Designing a minibinder for a NAC domain protein

This site poses a problem of mixed chemistry: a run of acidic side chains lies beside hydrophobic residues and a short strand, so a binder has to negotiate charge, nonpolar surface and backbone hydrogen bonds together. The target is a NAC domain-containing protein from Camelineae, and the binder has 65 residues, forming three helices and a short strand.

Target sequence: MSMVEEFYDEEEELVGFRFNPSEEELILDYLLPKLGFYQPKTIYLLEDKDEIYAKVPWRLKHTENGIFEPNEWFYFVKKTNRKVKGWKATGGLKDVLSKKNGKVIGKKRNRSFYVEGERSGWTMTEYSSIGNQNQLLCHLKGP

Starting binder: ERERRRRRRRFFRFLLDQFRREQGIKKPLKDFSREEIRELLRELLKALGGGLEYDPEEAREARRR

All structures and binding effects described here are computed predictions, not measurements. Each trial makes its swaps in the incumbent, the best design so far, and they carry forward only if the variant beats it. Residue numbers refer to the binder unless marked as the target's.

Trial 1. What happens with F11->A in the first helix and E58->R in the third?

Result: The variant is predicted to bind worse. In the incumbent, F11 rests against target L45, N65 and I67, and E58 forms a salt bridge with target R18. The variant cannot be placed reliably, so its contacts are unknown. Alanine removes a ring and arginine reverses a complementary charge; either could be responsible.

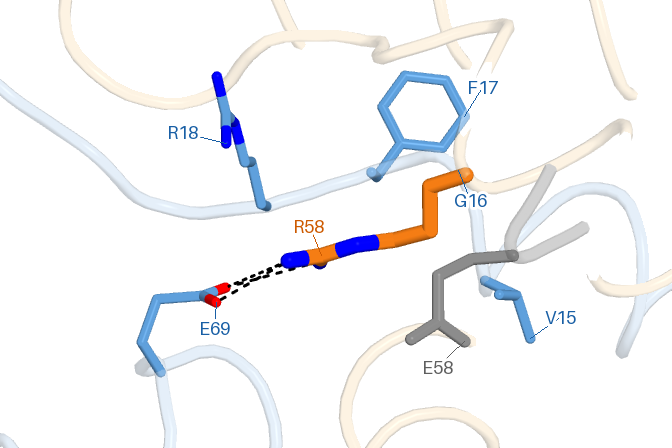
E58->R near target G16 and R18, with the old side chain gray, the new one orange and target residues blue. Here and below, any dashes link polar atoms that lie close in one sampled model; the description keeps to bonds found in a majority of the models.

Trial 2. How does the binder fare with F19->D in the first helix and R38->K in the second?

Result: The predicted effect is negative. F19 lies against target I43, whereas D19 pairs with target K41. K38 still touches target E10 but lacks the arginine's salt bridge. The new ion pair apparently does not repay the lost hydrophobic contact and the old ion pair together.

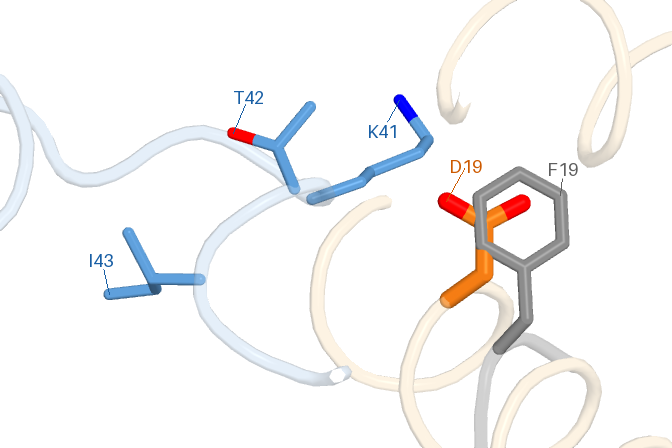
F19->D with target K41, T42 and I43.

Trial 3. What do R8->Q and R9->V do in the first helix?

Result: The pair is predicted to improve binding and enters the incumbent. R8 hydrogen-bonds to the backbone of target V15 and G66 but brings its positive charge close to target R18. Neutral Q8 avoids that repulsion and bonds to the backbone of target G16, F17 and G66. Position 9 trades a salt bridge with target E12 for packing against target E11 and L14. Both changes are plausible contributors.

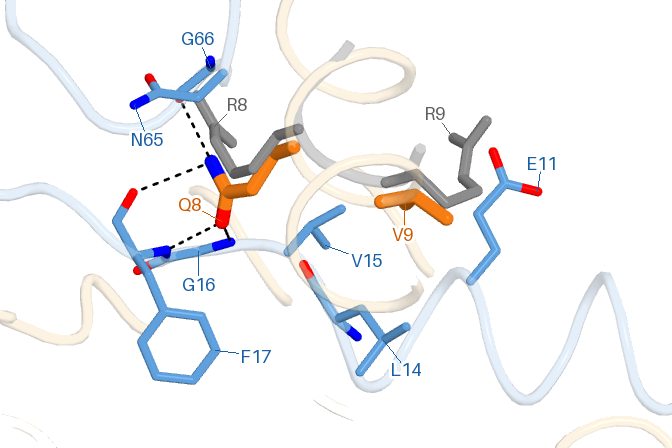
R8->Q and R9->V with target E11, L14, G16, F17 and G66.

Trial 4. What follows from V9->R and F12->M in the same helix?

Result: The variant scores level with the incumbent, which stays. R9 keeps the valine's neighbours, reaches target V15 and forms a salt bridge with target E11. M12 retains the phenylalanine's contacts with target L14 and F17 but loses target I67. Either both positions are permissive, or a gain offsets a loss.

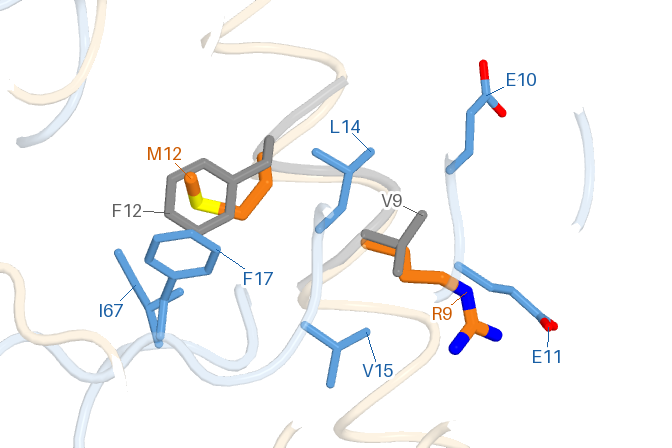
V9->R and F12->M with target E11, L14, F17 and I67.

Trial 5. What is the effect of two loop swaps, L29->I and G49->S?

Result: They are predicted to impair binding. Neither residue at 29 makes lasting contact with the target. S49 keeps the glycine's backbone hydrogen bond to target Y30 and adds contacts with target D29 and Y30, while the E58 salt bridge to target R18 disappears. The local contacts do not explain the decline; the loop may need glycine's conformational freedom.

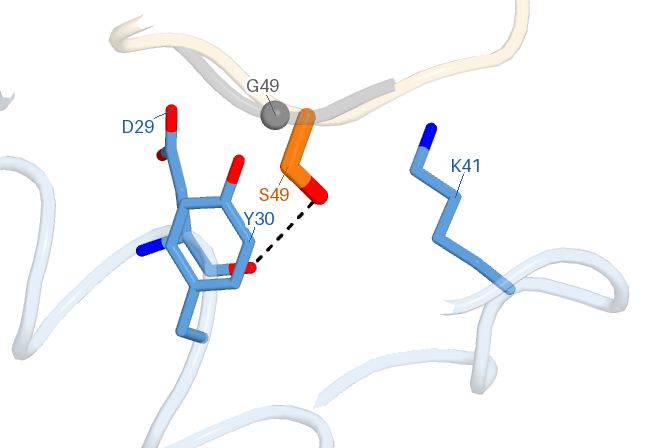
G49->S with target D29, Y30 and K41.

Trial 6. How do R7->L and F12->M behave together in the first helix?

Result: They are predicted to be tolerated, without a gain. L7 leans on target E64 as the arginine does, so this contact seems not to require a charge. M12 again holds target L14 and F17 while letting go of target I67, which suggests that a flexible hydrophobic chain can stand in for the ring.

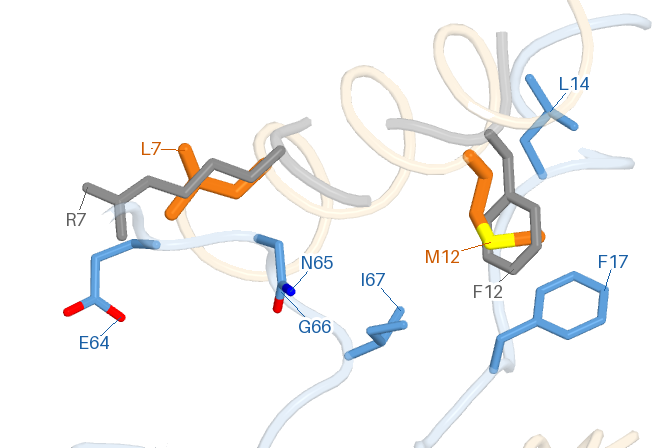
F12->M and R7->L with target L14, F17, E64 and I67.

Trial 7. What comes of I37->N in the second helix and Y54->Q in the strand?

Result: Predicted binding is essentially unchanged. I37 only grazes target E13 and L14, whereas N37 hydrogen-bonds to target E10. Q54 preserves the tyrosine's packing on target G16 and F17 and adds bonds to the backbone of target E13 and V15. New hydrogen bonds need not bring a gain, perhaps because polar groups must shed water to make them.

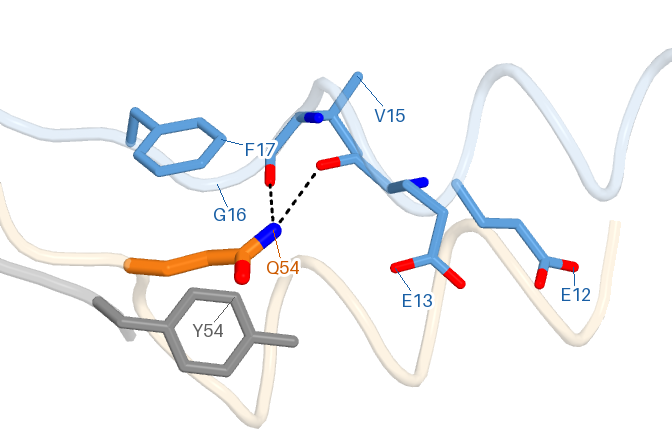
Y54->Q with target E13, V15, G16 and F17.

Trial 8. What happens with Q8->N in the first helix and I37->L in the second?

Result: The variant scores far below the incumbent. Q8 bridges the backbone of target G16 and F17 to that of target G66, but N8, one methylene shorter, reaches only target G66. L37 exchanges marginal contacts for packing on target E10. Lost reach at position 8 is the likelier cause, although no variant isolates it.

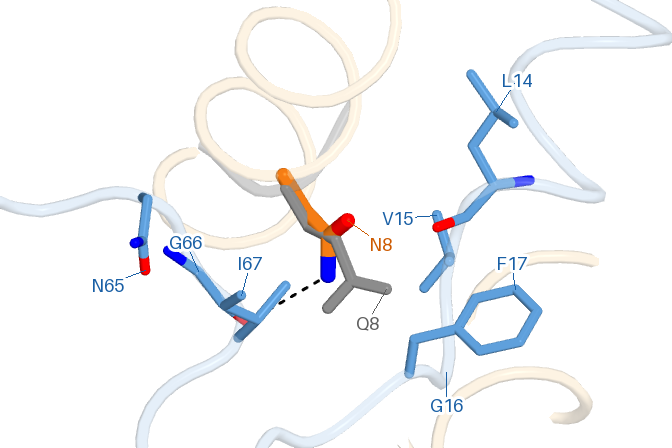
Q8->N with target G16, F17, G66 and I67.

Trial 9. What do G50->V and G51->F do in the loop before the strand?

Result: They are predicted to be severely damaging. The backbone of G50 hydrogen-bonds to target D29 and Y30, and that of G51 to the backbone of target N20. The variant yields no trustworthy binding arrangement. A branched side chain and a large ring may crowd this stretch or prevent the turn that presents its backbone.

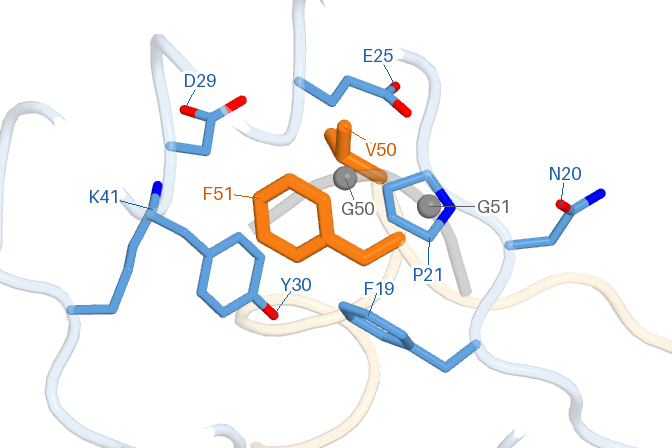
G50->V and G51->F with target N20, E25, D29 and Y30.

Trial 10. How does the binder respond to E22->V in the first helix and E58->D in the third?

Result: The predicted effect is neutral. V22 touches target T42 just as the glutamate does. The shorter D58 gives up the salt bridge to target R18 and only brushes it, while R7 gains a bridge to target E64. The ion pair at 58 looks dispensable.

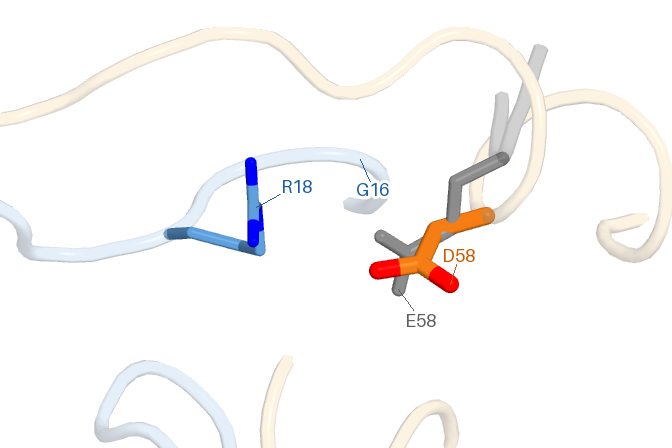
E58->D with target G16 and R18.

Trial 11. What is the effect of F11->W and L15->I in the first helix?

Result: This design is predicted to bind worse. W11 meets the same target residues as F11, namely L45, N65 and I67. L15 is at the fringe of target I43, Y44 and L45, and I15 skims only the first two. These similar contacts leave the loss unexplained, though the larger ring may fit poorly or the beta-branched isoleucine may weaken the helix.

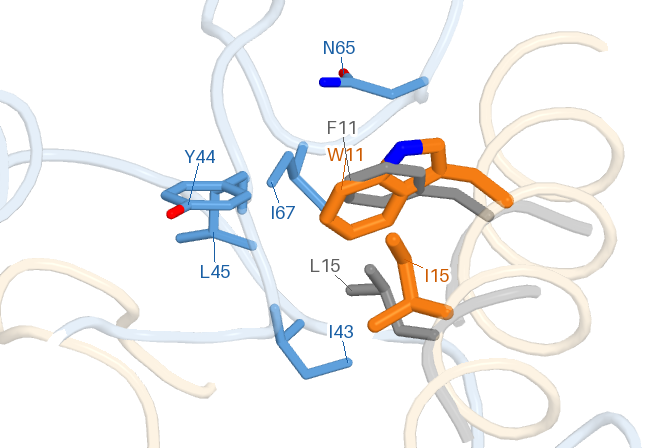
F11->W and L15->I with target I43, Y44, L45, N65 and I67.

Trial 12. What follows from R7->Y and F12->R in that helix?

Result: The predicted effect is strongly negative. The incumbent's R7 touches target E64 and its F12 sits among target L14, F17 and I67, but the variant's position on the target is uncertain. Since leucine is accepted at 7, suspicion falls mainly on placing a charge among the hydrophobic neighbours of 12. The tyrosine may also contribute.

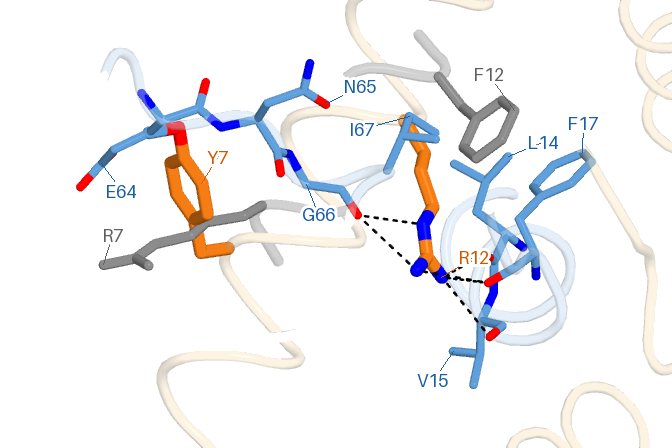
F12->R and R7->Y with target L14, F17, E64 and I67.

Trial 13. What happens with R7->K in the first helix and E58->N in the third?

Result: The variant scores about the same as the incumbent. K7 keeps the contact with target E64 and adds a salt bridge to it. N58 loses the bridge to target R18 and makes only glancing contact. As in trial 10, one ion pair replaces another with no evident benefit.

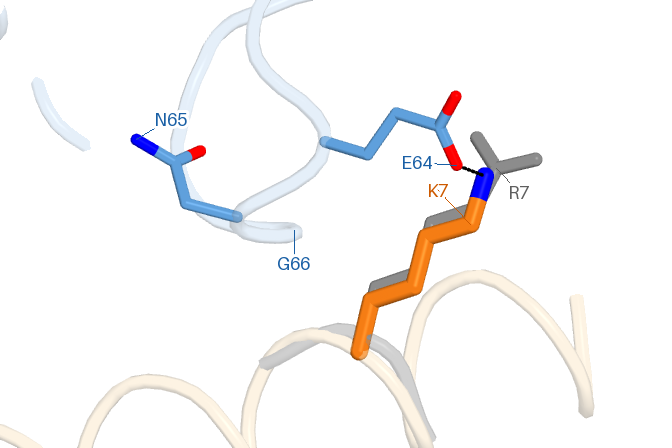
R7->K with target E64, N65 and G66.

Trial 14. How do F12->W and R13->W fare in the first helix?

Result: Both together are predicted to be tolerated, and the incumbent stays. W12 keeps the phenylalanine's partners, target L14, F17 and I67. Position 13 gives up a salt bridge with target E10 and lies against target V4 and Y8 instead. Position 12 seems to accept hydrophobic side chains of quite different sizes.

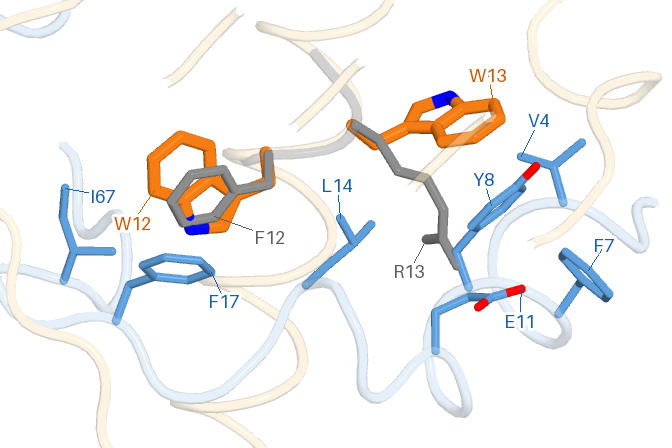
F12->W and R13->W with target V4, Y8, L14, F17 and I67.

Trial 15. What do R5->M in the first helix and G50->E in the loop bring?

Result: They are predicted to be advantageous, and both join the incumbent. M5 covers target V15 as the arginine does, with a side chain that should suit a nonpolar partner better. E50 keeps the backbone bonds to target D29 and Y30 and packs against target E25 and D29, despite sharing their charge. Nearby, E53 gains a salt bridge with target R18, and Y54 a bond to the backbone of target E13. The benefit may be partly indirect, and neither swap can claim it alone.

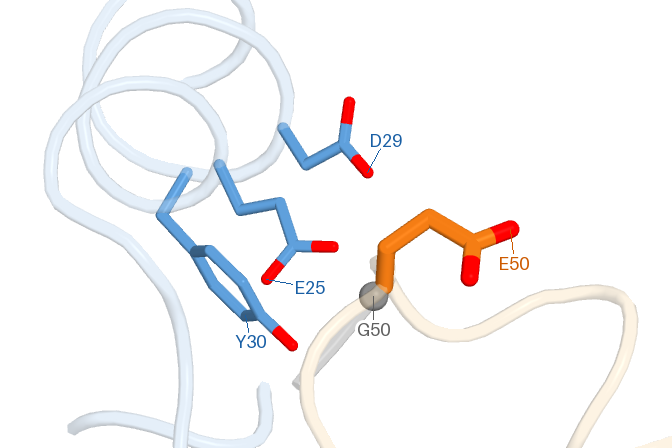
G50->E with target E25, D29 and Y30.

Trial 16. What comes of F19->L and E22->L in the first helix?

Result: The variant scores below the new incumbent. Position 19 still contacts target I43, and position 22 target T42 and I43, so the direct partners offer no explanation. Elsewhere, R34 loses its bridge to target E12 and L52 leaves target L45. Trial 2 also removes the ring at 19, which hints that it matters.

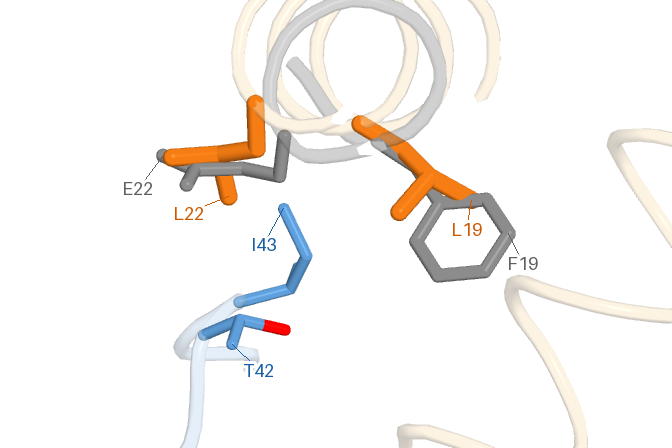
E22->L and F19->L with target T42 and I43.

Trial 17. How does the binder fare with E22->Q in the first helix and E53->T in the strand?

Result: The swaps are predicted to impair binding. Q22 keeps the glutamate's packing and adds hydrogen bonds to target T42. T53 maintains backbone pairing with target R18 but loses the glutamate's packing and salt bridge there, along with its hydrogen bond to target N20. These losses probably outweigh any gain at 22.

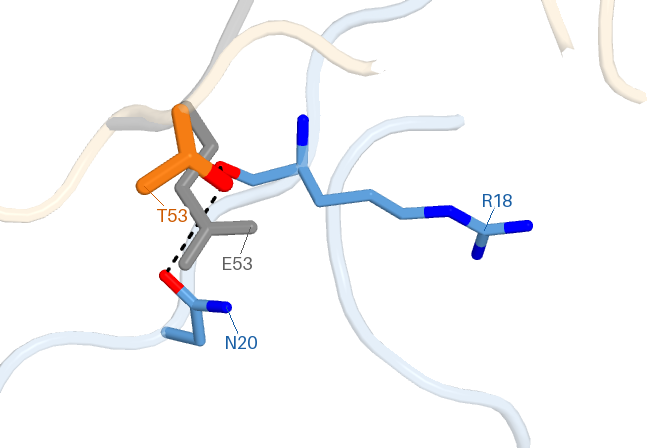
E53->T with target R18 and N20.

Trial 18. What is the effect of E50->L in the loop and R60->E in the third helix?

Result: The design is predicted to bind much worse. L50 preserves the glutamate's packing and backbone bonds while removing its like-charge contacts. R60 forms salt bridges with target E12 and E13, whereas E60 has no stable partner. Reversing a charge beside this acidic stretch is the more obvious culprit, but E53 also loses its bridge to target R18, so the loop swap may share the blame.

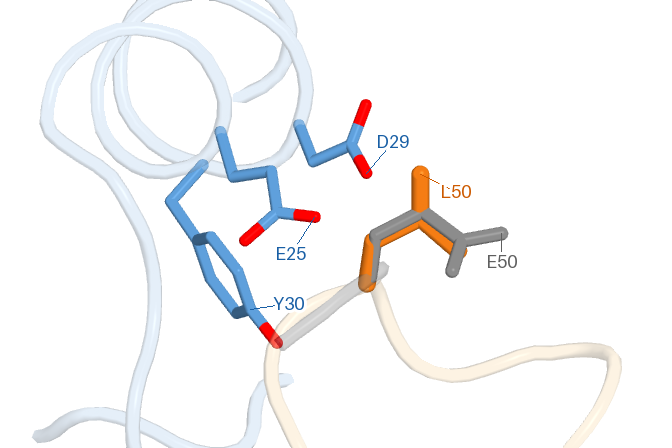
E50->L with target E25, D29 and Y30.

Trial 19. What happens with Y54->Q in the strand and R63->M in the third helix?

Result: The pair is predicted to be highly damaging. In the incumbent, Y54 packs on target F17 and bonds to the backbone of target E13, while R63 pairs with target E12. No dependable complex emerges for the variant. Y54->Q is tolerated in trial 7, which points toward the lost arginine, although the incumbent has since changed.

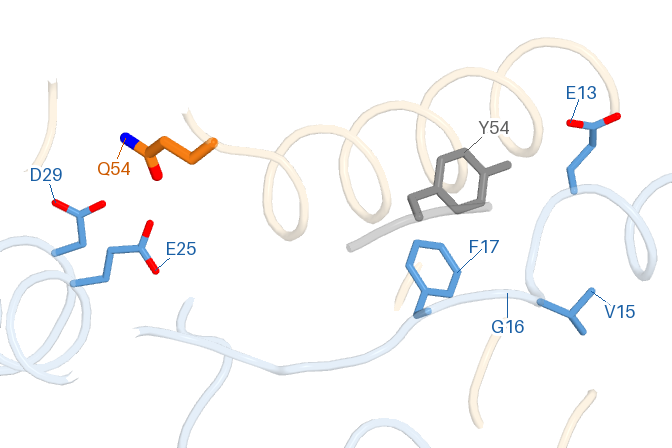
Y54->Q, with the variant overlaid on the earlier design's pose, near target E13, V15, G16 and F17.

The best design overall is the incumbent from trial 15, carrying R5->M, R8->Q, R9->V and G50->E. It is predicted to bind far better than the start, and its interface is modelled with confidence.

Final binder: ERERMRRQVRFFRFLLDQFRREQGIKKPLKDFSREEIRELLRELLKALGEGLEYDPEEAREARRR

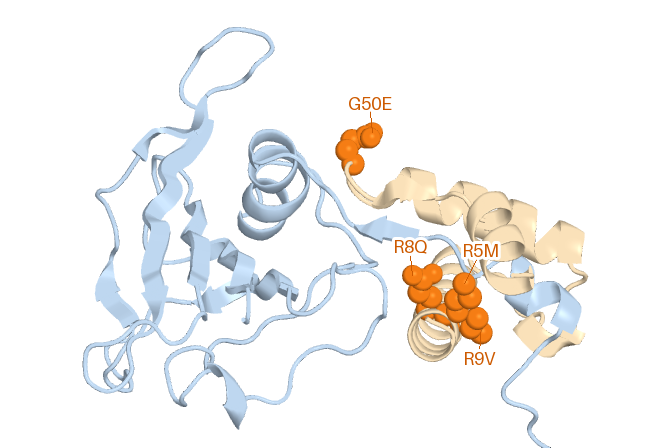
The final complex, with the target pale blue, the binder pale orange and side chains that differ from the start as orange spheres.

What does this target want from a binder? With the caution that every swap is tested in a pair, the predictions favor hydrophobic cover for target L14, F17, I43, L45 and I67. That means phenylalanine at binder positions 11 and 19, and phenylalanine, methionine or tryptophan at 12, supported by L41, L45, L48 and L52. At 8 they favor glutamine, neutral and long enough to link the backbone of target G16 and F17 with target G66. Methionine at 5 and glutamate at 50 are favored as a pair.

The predictions also favor keeping the backbone hydrogen bonds along binder residues 49 to 55, with glycine at 49 and 51, glutamate at 53 facing target R18, and arginines at 60 and 63 facing the target's acidic helix. Positions 7, 9, 13, 37 and 58 accept some variation. The changes to avoid, on this computed evidence, are a shorter amide at 8, a charge at 12 or 19, bulky hydrophobic residues at 50 and 51, and the loss of positive charge at 60 or 63.